Fitting a minibinder to a tail fiber assembly protein

How does a small protein cover a greasy helical surface without stranding the charges beside it? The site on this tail fiber assembly protein from Chromobacteriaceae poses that problem, with leucine, valine and methionine lying next to acidic, basic and polar side chains. All structures and binding effects described here are inferred by computation, not observed.

Target sequence: MTIFYSAGTGGFYDSEIHGEGYPADVVQVEVSVYEALFRGQEAGKLIQSDGNGCPVLVDGPALSIEQQRQARIARCQGEIGRLETDQHRAVRELLTLMLGGAVPADALRTEAGQKLQQVDTAIARLRAMMERIGKAQTVTELDEVV

Starting binder, a 64-residue helical protein: MSDEELTKEEFEEFMEAMKEVFERKGFPKELYELLKRALRRKQNKRLYADFKEIYERIKAQRNQ

Computed backbone of the complex, before any changes:
């Protein structure tokens, strides 16, 4: 798989999918670089060409500190929502097992019990992150929340 | 078209019934605390529908 980038179109091209139908101005991009660029774009950065036609990450449009806080809080809330779906299923399964005669000492060792513990911990971490995000006064402080 | 969401009072009754049944069965308090945290986030129409069957089973075992 060989990846190309066109500064003229802003697009990436794969020789195995596009054949030779890509723009004349393409440069080859290492797969590892392509993956890093994609991860940066998923994190809210923009991909732009540098002065040599190569793709680089740049910050997106300037956001106020409050807009940045809200964007990061929204991401945490979304992850919590996905975890709550898993939590809901684990609770239902675990209650069903317990009503069906499961051995009490083994409840937390079941797949459902383990999942419930993992999800509970993950949600608590995300909530603590959201609290720290809400208190951050600078982008540097926001970037330190992990 | 009745609203089947649990009220706060109905939810607390459900949690107490569950606690009584599971304590009699010897389930660990840590498990109850995990369930309590999880279930408190779901007091809405969906929560009642999802747990109504389980609640009826808990009540049946409570009376055994």
């Amino acid at each position: 798989m060989t990846i190309f980038y066109s500064a003229g179109t802003g697009g990436f091209y794969d020789s195995e999918i596009h054949g030779e139908g890509y723009p004349a101005d393409v440069v080859q991009v290492e797969v590892s670089v392509y993956e890093a660029l994609f991860r940066g774009q998923e994190a809210g950065k923009l991909i732009q060409s540098d002065g040599n036609g190569c793709p680089v990450l740049v910050d997106g449009p300037a956001l106020s500190i409050e807009q940045q806080r809200q964007a990061r809080i929204a991401r945490c809330q979304g992850e919590i929502g996905r975890l709550e779906t898993d939590q809901h299923r684990a609770v239902r399964e675990l209650l069903t097992l317990m009503l069906g005669g499961a051995v009490p000492a083994d409840a937390l060792r079941t797949e459902a019990g383990q999942k419930l513990q993992q999800v509970d911990t993950a949600i608590a971490r995300l909530r603590a992150m959201m609290e720290r995000i809400g208190k951050a006064q600078t982008v540097t402080e926001l970037d330190e929340v992990v | 078209m009745s609203d089947e969401e649990l009220t706060k009072e109905e939810f607390e009754e459900f949690m107490e019934a569950m606690k009584e049944v599971f304590e009699r069965k010897g389930f660990p308090k840590e498990l109850y605390e995990l369930l309590k945290r999880a279930l408190r986030r779901k007091q809405n129409k969906r929560l009642y529908a999802d747990f109504k069957e389980i609640y009826e089973r808990i009540k049946a075992q409570r009376n055994q």

Below, residues numbered above 80 are the target's, and the rest are the binder's. Each variant is built on and compared with the reference, the best design so far.

Variant 1 makes Pro28→Ile, Ala38→Phe, Leu39→Lys and Lys42→Asp. Pro28 grazes the target, Ala38 meets Gln87, Leu39 covers Val91, and Lys42 pairs with Glu84. What does this do to the interaction?

Result: It is predicted to loosen greatly, leaving no reliable pose. Likely liabilities are bulk against Gln87, charge against Val91 and an acid facing Glu84.

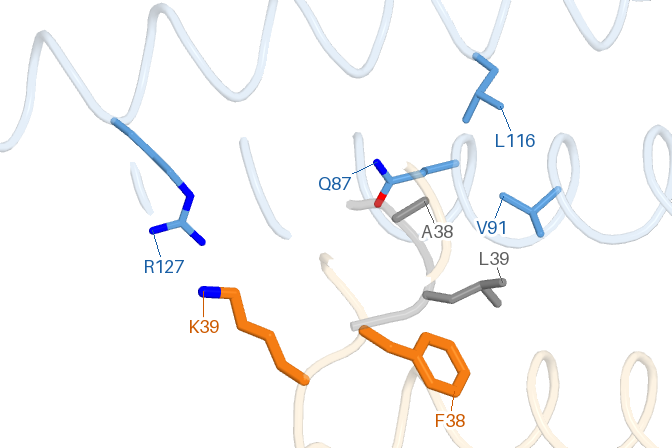
Ala38→Phe and Leu39→Lys overlaid on the reference pose near Gln87 and Val91, with old side chains gray, new ones orange and target residues blue. Only one of the repeated predictions is pictured each time, with dashes for its possible hydrogen bonds; the description keeps to bonds found in a majority of the models.

Variant 2 tries Leu39→Glu and Lys42→Arg, at the same contacts with Val91 and Glu84. Does it hold the target more tightly?

Result: Seemingly not; its predicted grip is far looser, and its placement uncertain. Arginine preserves the positive charge, so suspicion falls on putting an acid against nonpolar Val91.

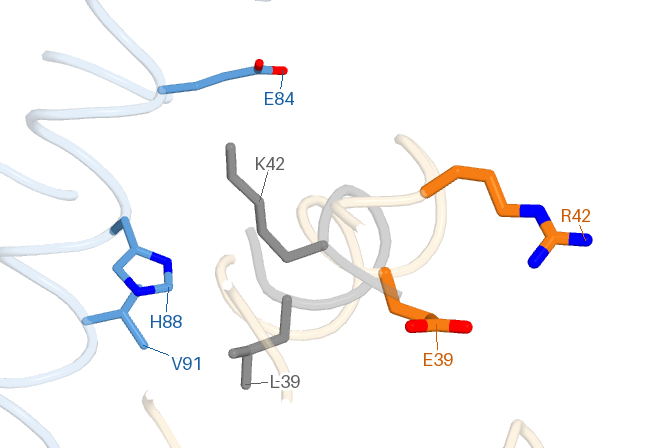
Lys42→Arg and Leu39→Glu overlaid on the reference pose near Glu84, His88 and Val91.

Variant 3 combines Pro28→Met, Leu39→Val and Arg57→Ser. Pro28 skims Pro104 and Leu108, Leu39 touches Val91, and Arg57 lies against Leu99. How does it stack up?

Result: Far behind in predicted binding, again without a trustworthy pose. Every variant so far replaces Leu39, suggesting that its size matters as well as its greasiness, though none changes it alone.

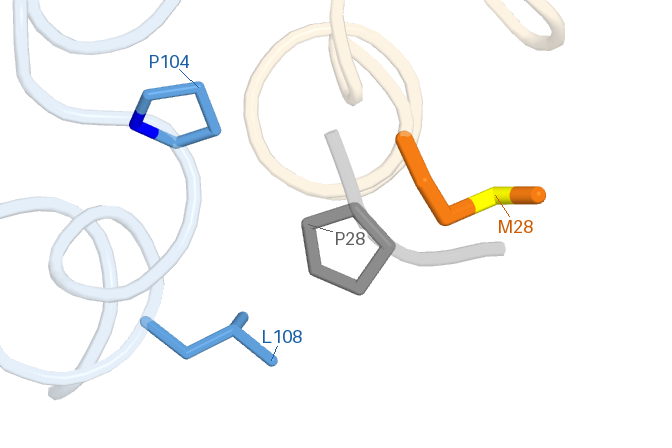
Pro28→Met overlaid on the reference pose near Pro104 and Leu108.

Variant 4 makes Met18→Leu and Phe22→Met. Both old residues touch Leu95, and Phe22 also reaches Met98 and Leu99. If only improvements merit the budget, does it qualify?

Result: It qualifies; predicted binding rises, and it becomes the reference. Leu18 keeps Leu95, while Met22 touches only Met98. The interface loses contacts, so they do not explain the gain.

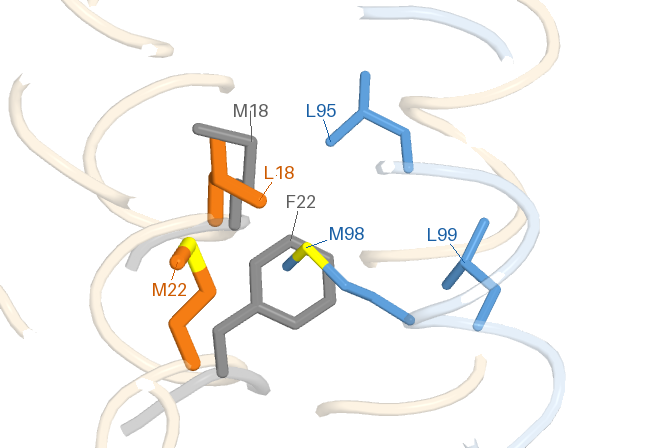
Phe22→Met and Met18→Leu beside Leu95, Met98 and Leu99.

Variant 5 makes Lys25→Val, Leu47→Val and Glu53→Leu. Lys25 brushes Met98 and Pro104, and the others now lack steady target contacts. What happens to the interaction?

Result: It loosens in the model. Val47 reaches His88, but Val25 hardly touches the target and Leu53 stays clear. Trading charges for exposed nonpolar groups may be the cost.

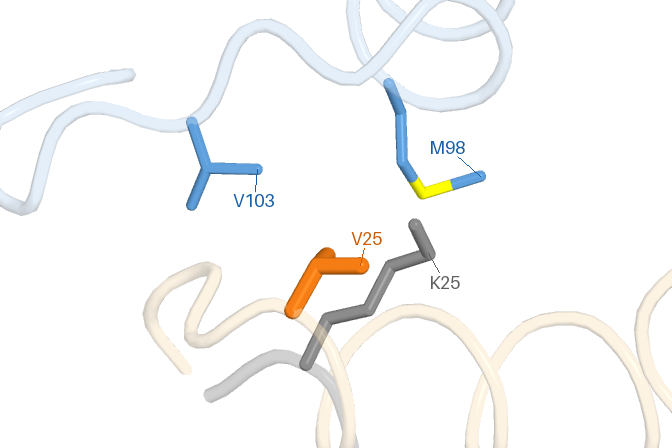
Lys25→Val near Met98 and Val103.

Variant 6 makes Ala38→Gly, Lys42→Leu, Lys45→Arg and Ala49→Gly. In the current reference, only Ala38 has a steady partner, Gln87. Is the hold tighter?

Result: Seemingly yes; predicted binding improves, and these edits carry forward. Gly38 hydrogen-bonds to Gln87 through its backbone, Leu42 covers Gln87, His88 and Val91, and Arg45 forms a salt bridge with Glu84. Gly49 makes no contact, while Arg41 gains a bridge to Asp120. A closer approach with better-matched chemistry plausibly explains the gain.

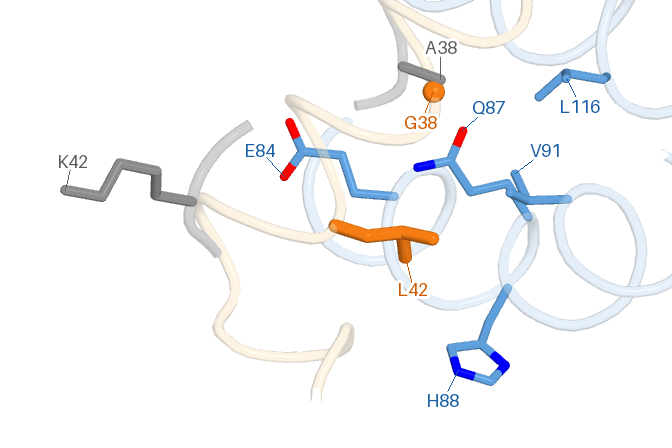
Ala38→Gly and Lys42→Leu near Gln87, His88 and Val91.

Variant 7 applies Gly38→Ala and Arg45→Ala to the residues bonded to Gln87 and Glu84. Where does it stand against the reference?

Result: Behind it in computed binding. Ala38 rests on Gln87 without the hydrogen bond, and Ala45 cannot pair with Glu84. At least one of these polar links probably matters.

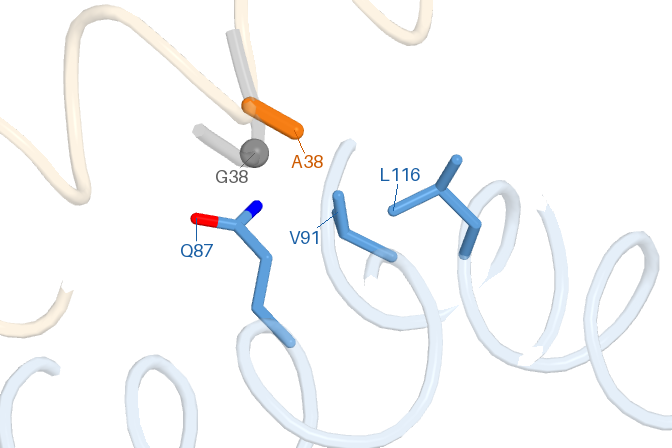
Gly38→Ala near Gln87, Val91 and Leu116.

Variant 8 makes Met15→Leu, Leu47→Met and Tyr48→Thr. Only Leu47 engages the target, through a backbone hydrogen bond to His88. Does it earn a place in the budget?

Result: It doesn't; predicted binding is about flat, so the reference stays. Met47 and Asp50 now lean on His88, perhaps just offsetting the lost bond. Leu15 and Thr48 remain out of contact.

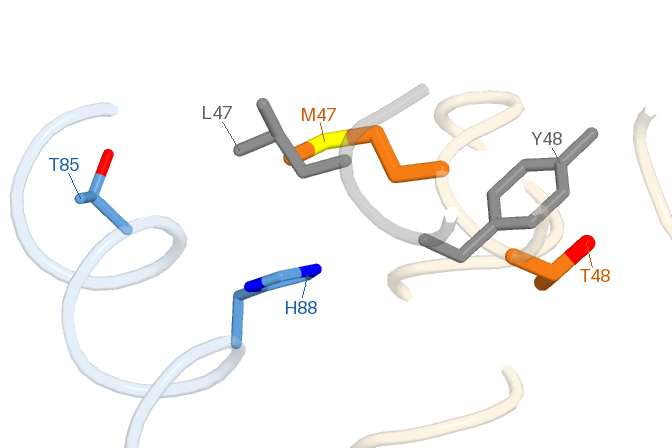
Leu47→Met and Tyr48→Thr near Thr85 and His88.

Variant 9 makes Phe27→Ala, Leu34→Phe, Arg45→Gln and Arg57→Glu. Phe27 covers Met98, Pro104 and Ala107, and Leu34 meets Leu116, Gln117 and Asp120. Arg45 pairs with Glu84, and Arg57 touches Leu99. How does the interaction respond?

Result: It is predicted to loosen. Phe34 adds Leu108 and Glu57 keeps Leu99, but Ala27 reaches only Val103, and Gln45 offers Glu84 a neutral hydrogen bond. Losing the ring and the salt bridge probably outweighs the additions.

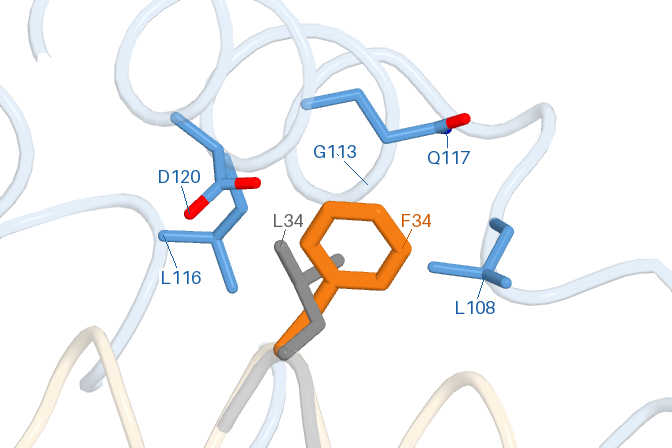
Leu34→Phe among Leu108, Leu116, Gln117 and Asp120.

Variant 10 makes Glu30→Asn, Ile54→Val, Ile58→Lys and Gln61→Met. Glu30 rests on Leu108, Ile54 on Arg92 and Leu95, and Ile58 on Leu99, whose backbone hydrogen-bonds to Gln61. Does it grip more tightly?

Result: Seemingly not; the modelled grip is much weaker. Asn30 scarcely reaches Leu108, Val54 shifts to Leu99, and Lys58 and Met61 lose contact. The binder's third helix appears to need its nonpolar face.

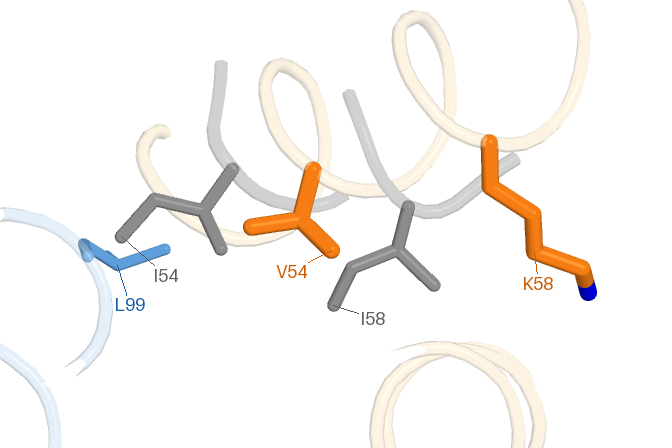
Ile54→Val and Ile58→Lys near Leu99, with the old binder overlaid on the new pose.

Variant 11 pairs Phe27→Ala with Arg45→Tyr, at the contacts with Met98, Pro104 and Ala107 and with Glu84. How does it compare?

Result: It falls behind in predicted binding. Ala27 again touches only Val103, and Tyr45 finds no partner. New hydrogen bonds from Lys25 to the target's backbone apparently cannot compensate.

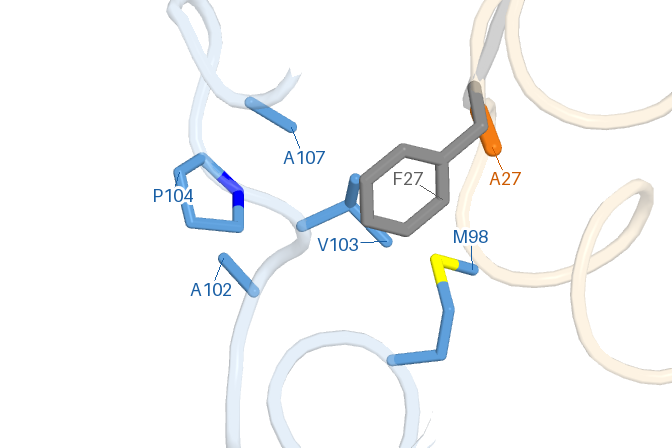
Phe27→Ala near Met98, Val103, Pro104 and Ala107.

Variant 12 makes Arg46→Gly, Leu47→Met and Tyr48→Thr. Of these, only Leu47 contacts the target, bonding to His88 through its backbone. Is it worth funding?

Result: It is; predicted binding goes up, making this the reference. Met47 lies on Thr85 and His88, Lys25 bonds to the Met98 backbone, and Leu39 gains Leu95. Unlike variant 8, it has Gly46 and keeps Met15. Neither touches the target, so the benefit may be indirect, perhaps from glycine letting the loop settle.

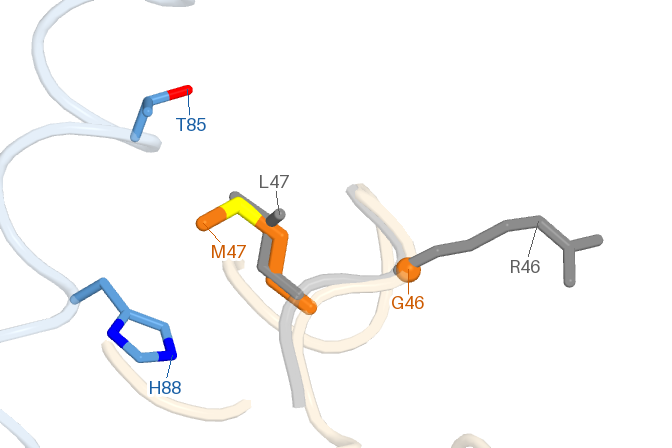
Leu47→Met and Arg46→Gly near Thr85 and His88.

Variant 13 makes Glu30→Lys, Leu31→Met, Leu42→Phe and Phe51→Gln. Glu30 touches Leu108, and Leu31 touches Leu94 and Leu108. Leu42 spans Gln87, His88 and Val91, while Phe51 spans His88, Val91, Arg92 and Leu95. What becomes of the interaction?

Result: It loosens, by prediction. Lys30 bonds to Gln117 and Met31 spreads further, but Phe42 and Gln51 retain only His88. Weaker central packing probably dominates.

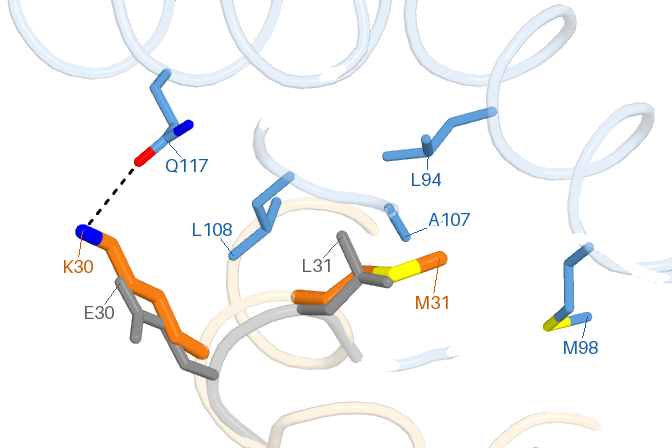
Leu31→Met and Glu30→Lys near Leu94, Met98, Leu108 and Gln117.

Variant 14 makes Met22→His, Leu35→Ala, Arg37→Tyr and Arg41→Gly. Met22 touches Met98, and Leu35 covers Leu94, Leu95 and Met98. Both arginines pair with Asp120, and Arg41 also bonds to Gln87. Does it hold on better?

Result: Seemingly not; its computed grip slackens. His22 disengages, Ala35 keeps only Met98, and Tyr37 and Gly41 merely graze the target. Lost packing and lost salt bridges could both contribute.

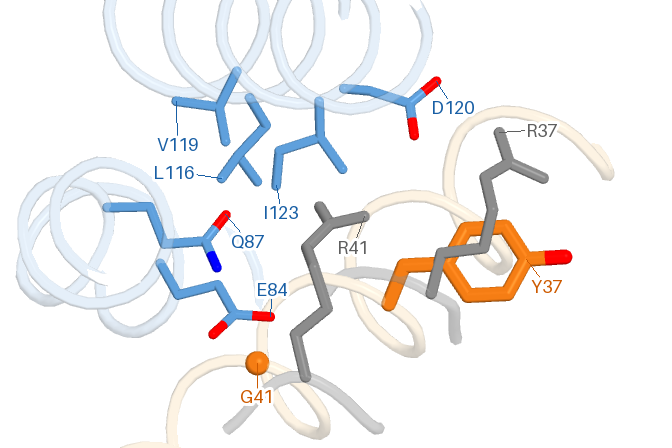
Arg41→Gly and Arg37→Tyr near Glu84, Gln87, Asp120 and Ile123.

Variant 15 makes Leu18→Asn and Phe51→His. Both old residues cover Leu95, and Phe51 also meets His88, Val91 and Arg92. How does it measure up?

Result: Behind the reference in predicted binding. Asn18 only brushes Leu95, and His51 loses it while keeping the other partners. Leu95 seems to prefer nonpolar neighbors.

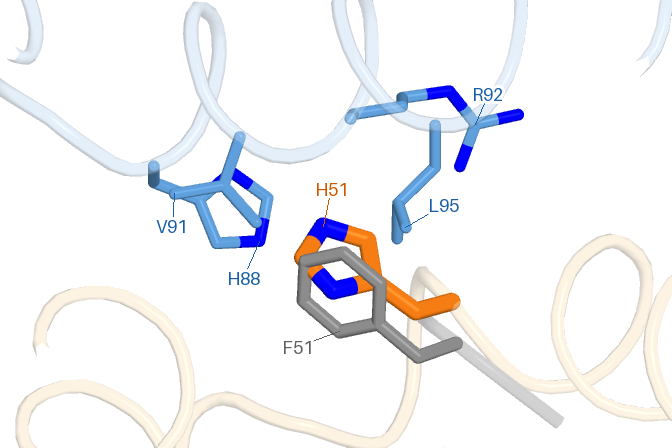
Phe51→His beside His88, Val91, Arg92 and Leu95.

Variant 16 makes Leu42→Met, Asp50→Trp, Phe51→Tyr and Ile58→Leu. Leu42 and Phe51 flank His88 and Val91, Asp50 meets His88 and Arg92, and Ile58 touches Leu99. Does it qualify as an improvement?

Result: It doesn't; predicted binding drops. Met42 and Leu58 preserve their contacts, but Trp50 takes Val91, Arg92 and Leu95 while Tyr51 disengages. The bulky indole may displace a better-fitting ring.

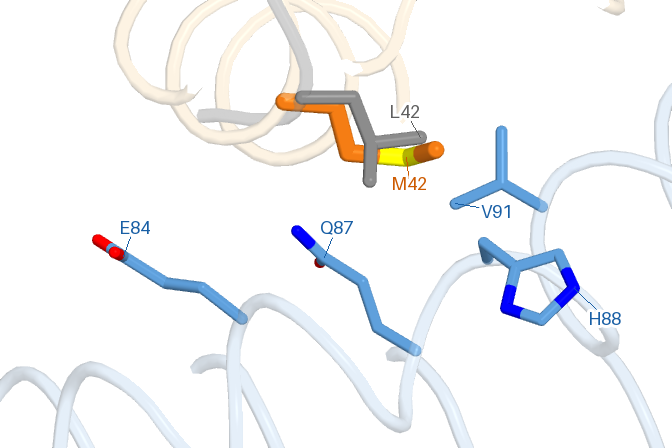
Leu42→Met near Gln87, His88 and Val91.

Variant 17 makes Leu34→Val, Ile54→Leu and Arg57→Asp. Leu34 meets Leu116, Gln117 and Asp120, Ile54 meets Arg92 and Leu95, and Arg57 meets Leu99. What is the effect on the interaction?

Result: It is predicted to loosen sharply. Leu54 keeps its partners, but Val34 retains only Leu116, and Asp57 hardly reaches Leu99. The shorter side chains probably leave gaps.

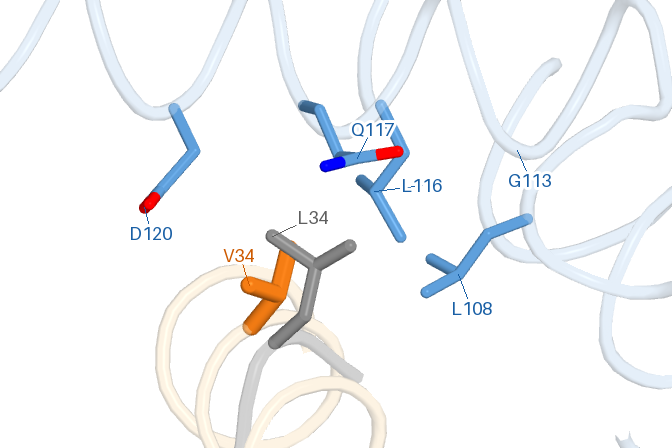
Leu34→Val near Leu116, Gln117 and Asp120.

Variant 18 makes Phe27→Tyr, Glu30→Asp, Leu39→Met and Arg45→Leu. Phe27 covers Met98, Pro104 and Ala107, Glu30 touches Leu108, Leu39 touches Val91 and Leu95, and Arg45 pairs with Glu84. Is its hold any tighter?

Result: Seemingly not; the modelled grip loosens. Tyr27 keeps the packing and bonds to the Ala102 backbone, but Asp30 loses Leu108, Met39 loses Leu95, and Leu45 has no charge for Glu84. Those losses likely outweigh the new bond.

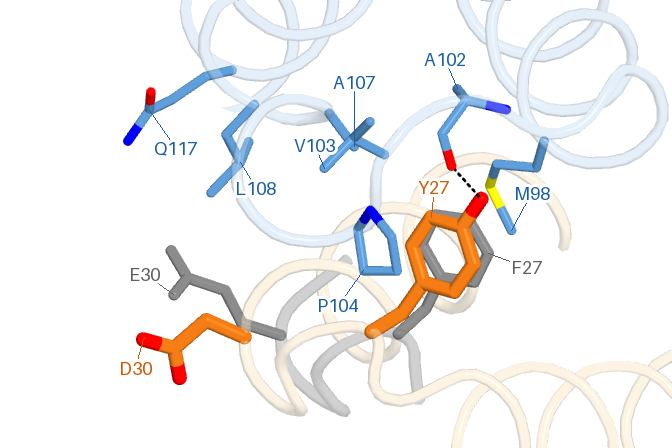
Phe27→Tyr and Glu30→Asp near Met98, Ala102, Pro104 and Leu108.

The best design is variant 12, which also inherits the edits of variants 4 and 6. It is predicted to bind far better than the start, with a confidently modelled interface.

Final sequence: MSDEELTKEEFEEFMEALKEVMERKGFPKELYELLKRGLRRLQNRGMTGDFKEIYERIKAQRNQ

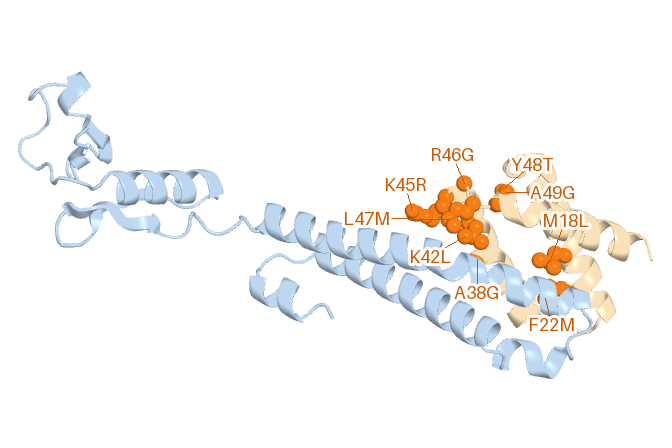
The final complex, with the target pale blue, the binder pale orange and side chains that differ from the start as orange spheres.

What does this target want? Since edits always come in groups, each position's role is an inference. The predictions favor nonpolar cover over the target's Val91, Leu94, Leu95 and Met98, supplied by binder leucines 18, 31, 35, 39 and 42, with Met22 and Phe51. They also favor a ring at 27 beside Pro104, and enough reach at the edges: Glu30 to Leu108, Leu34 to Leu116, Met47 to His88, Ile54 to Leu95, and Arg57 and Ile58 to Leu99.

On the polar side, they favor glycine at 38 against Gln87, arginine at 45 for Glu84, and arginines at 37 and 41 for Asp120, with glycine at 46 in the binder's loop. They argue against charge at 39 or 58, polar replacements at 18 or 51, bulk at 38 or 50, and shortening the side chains that reach the edges of the site.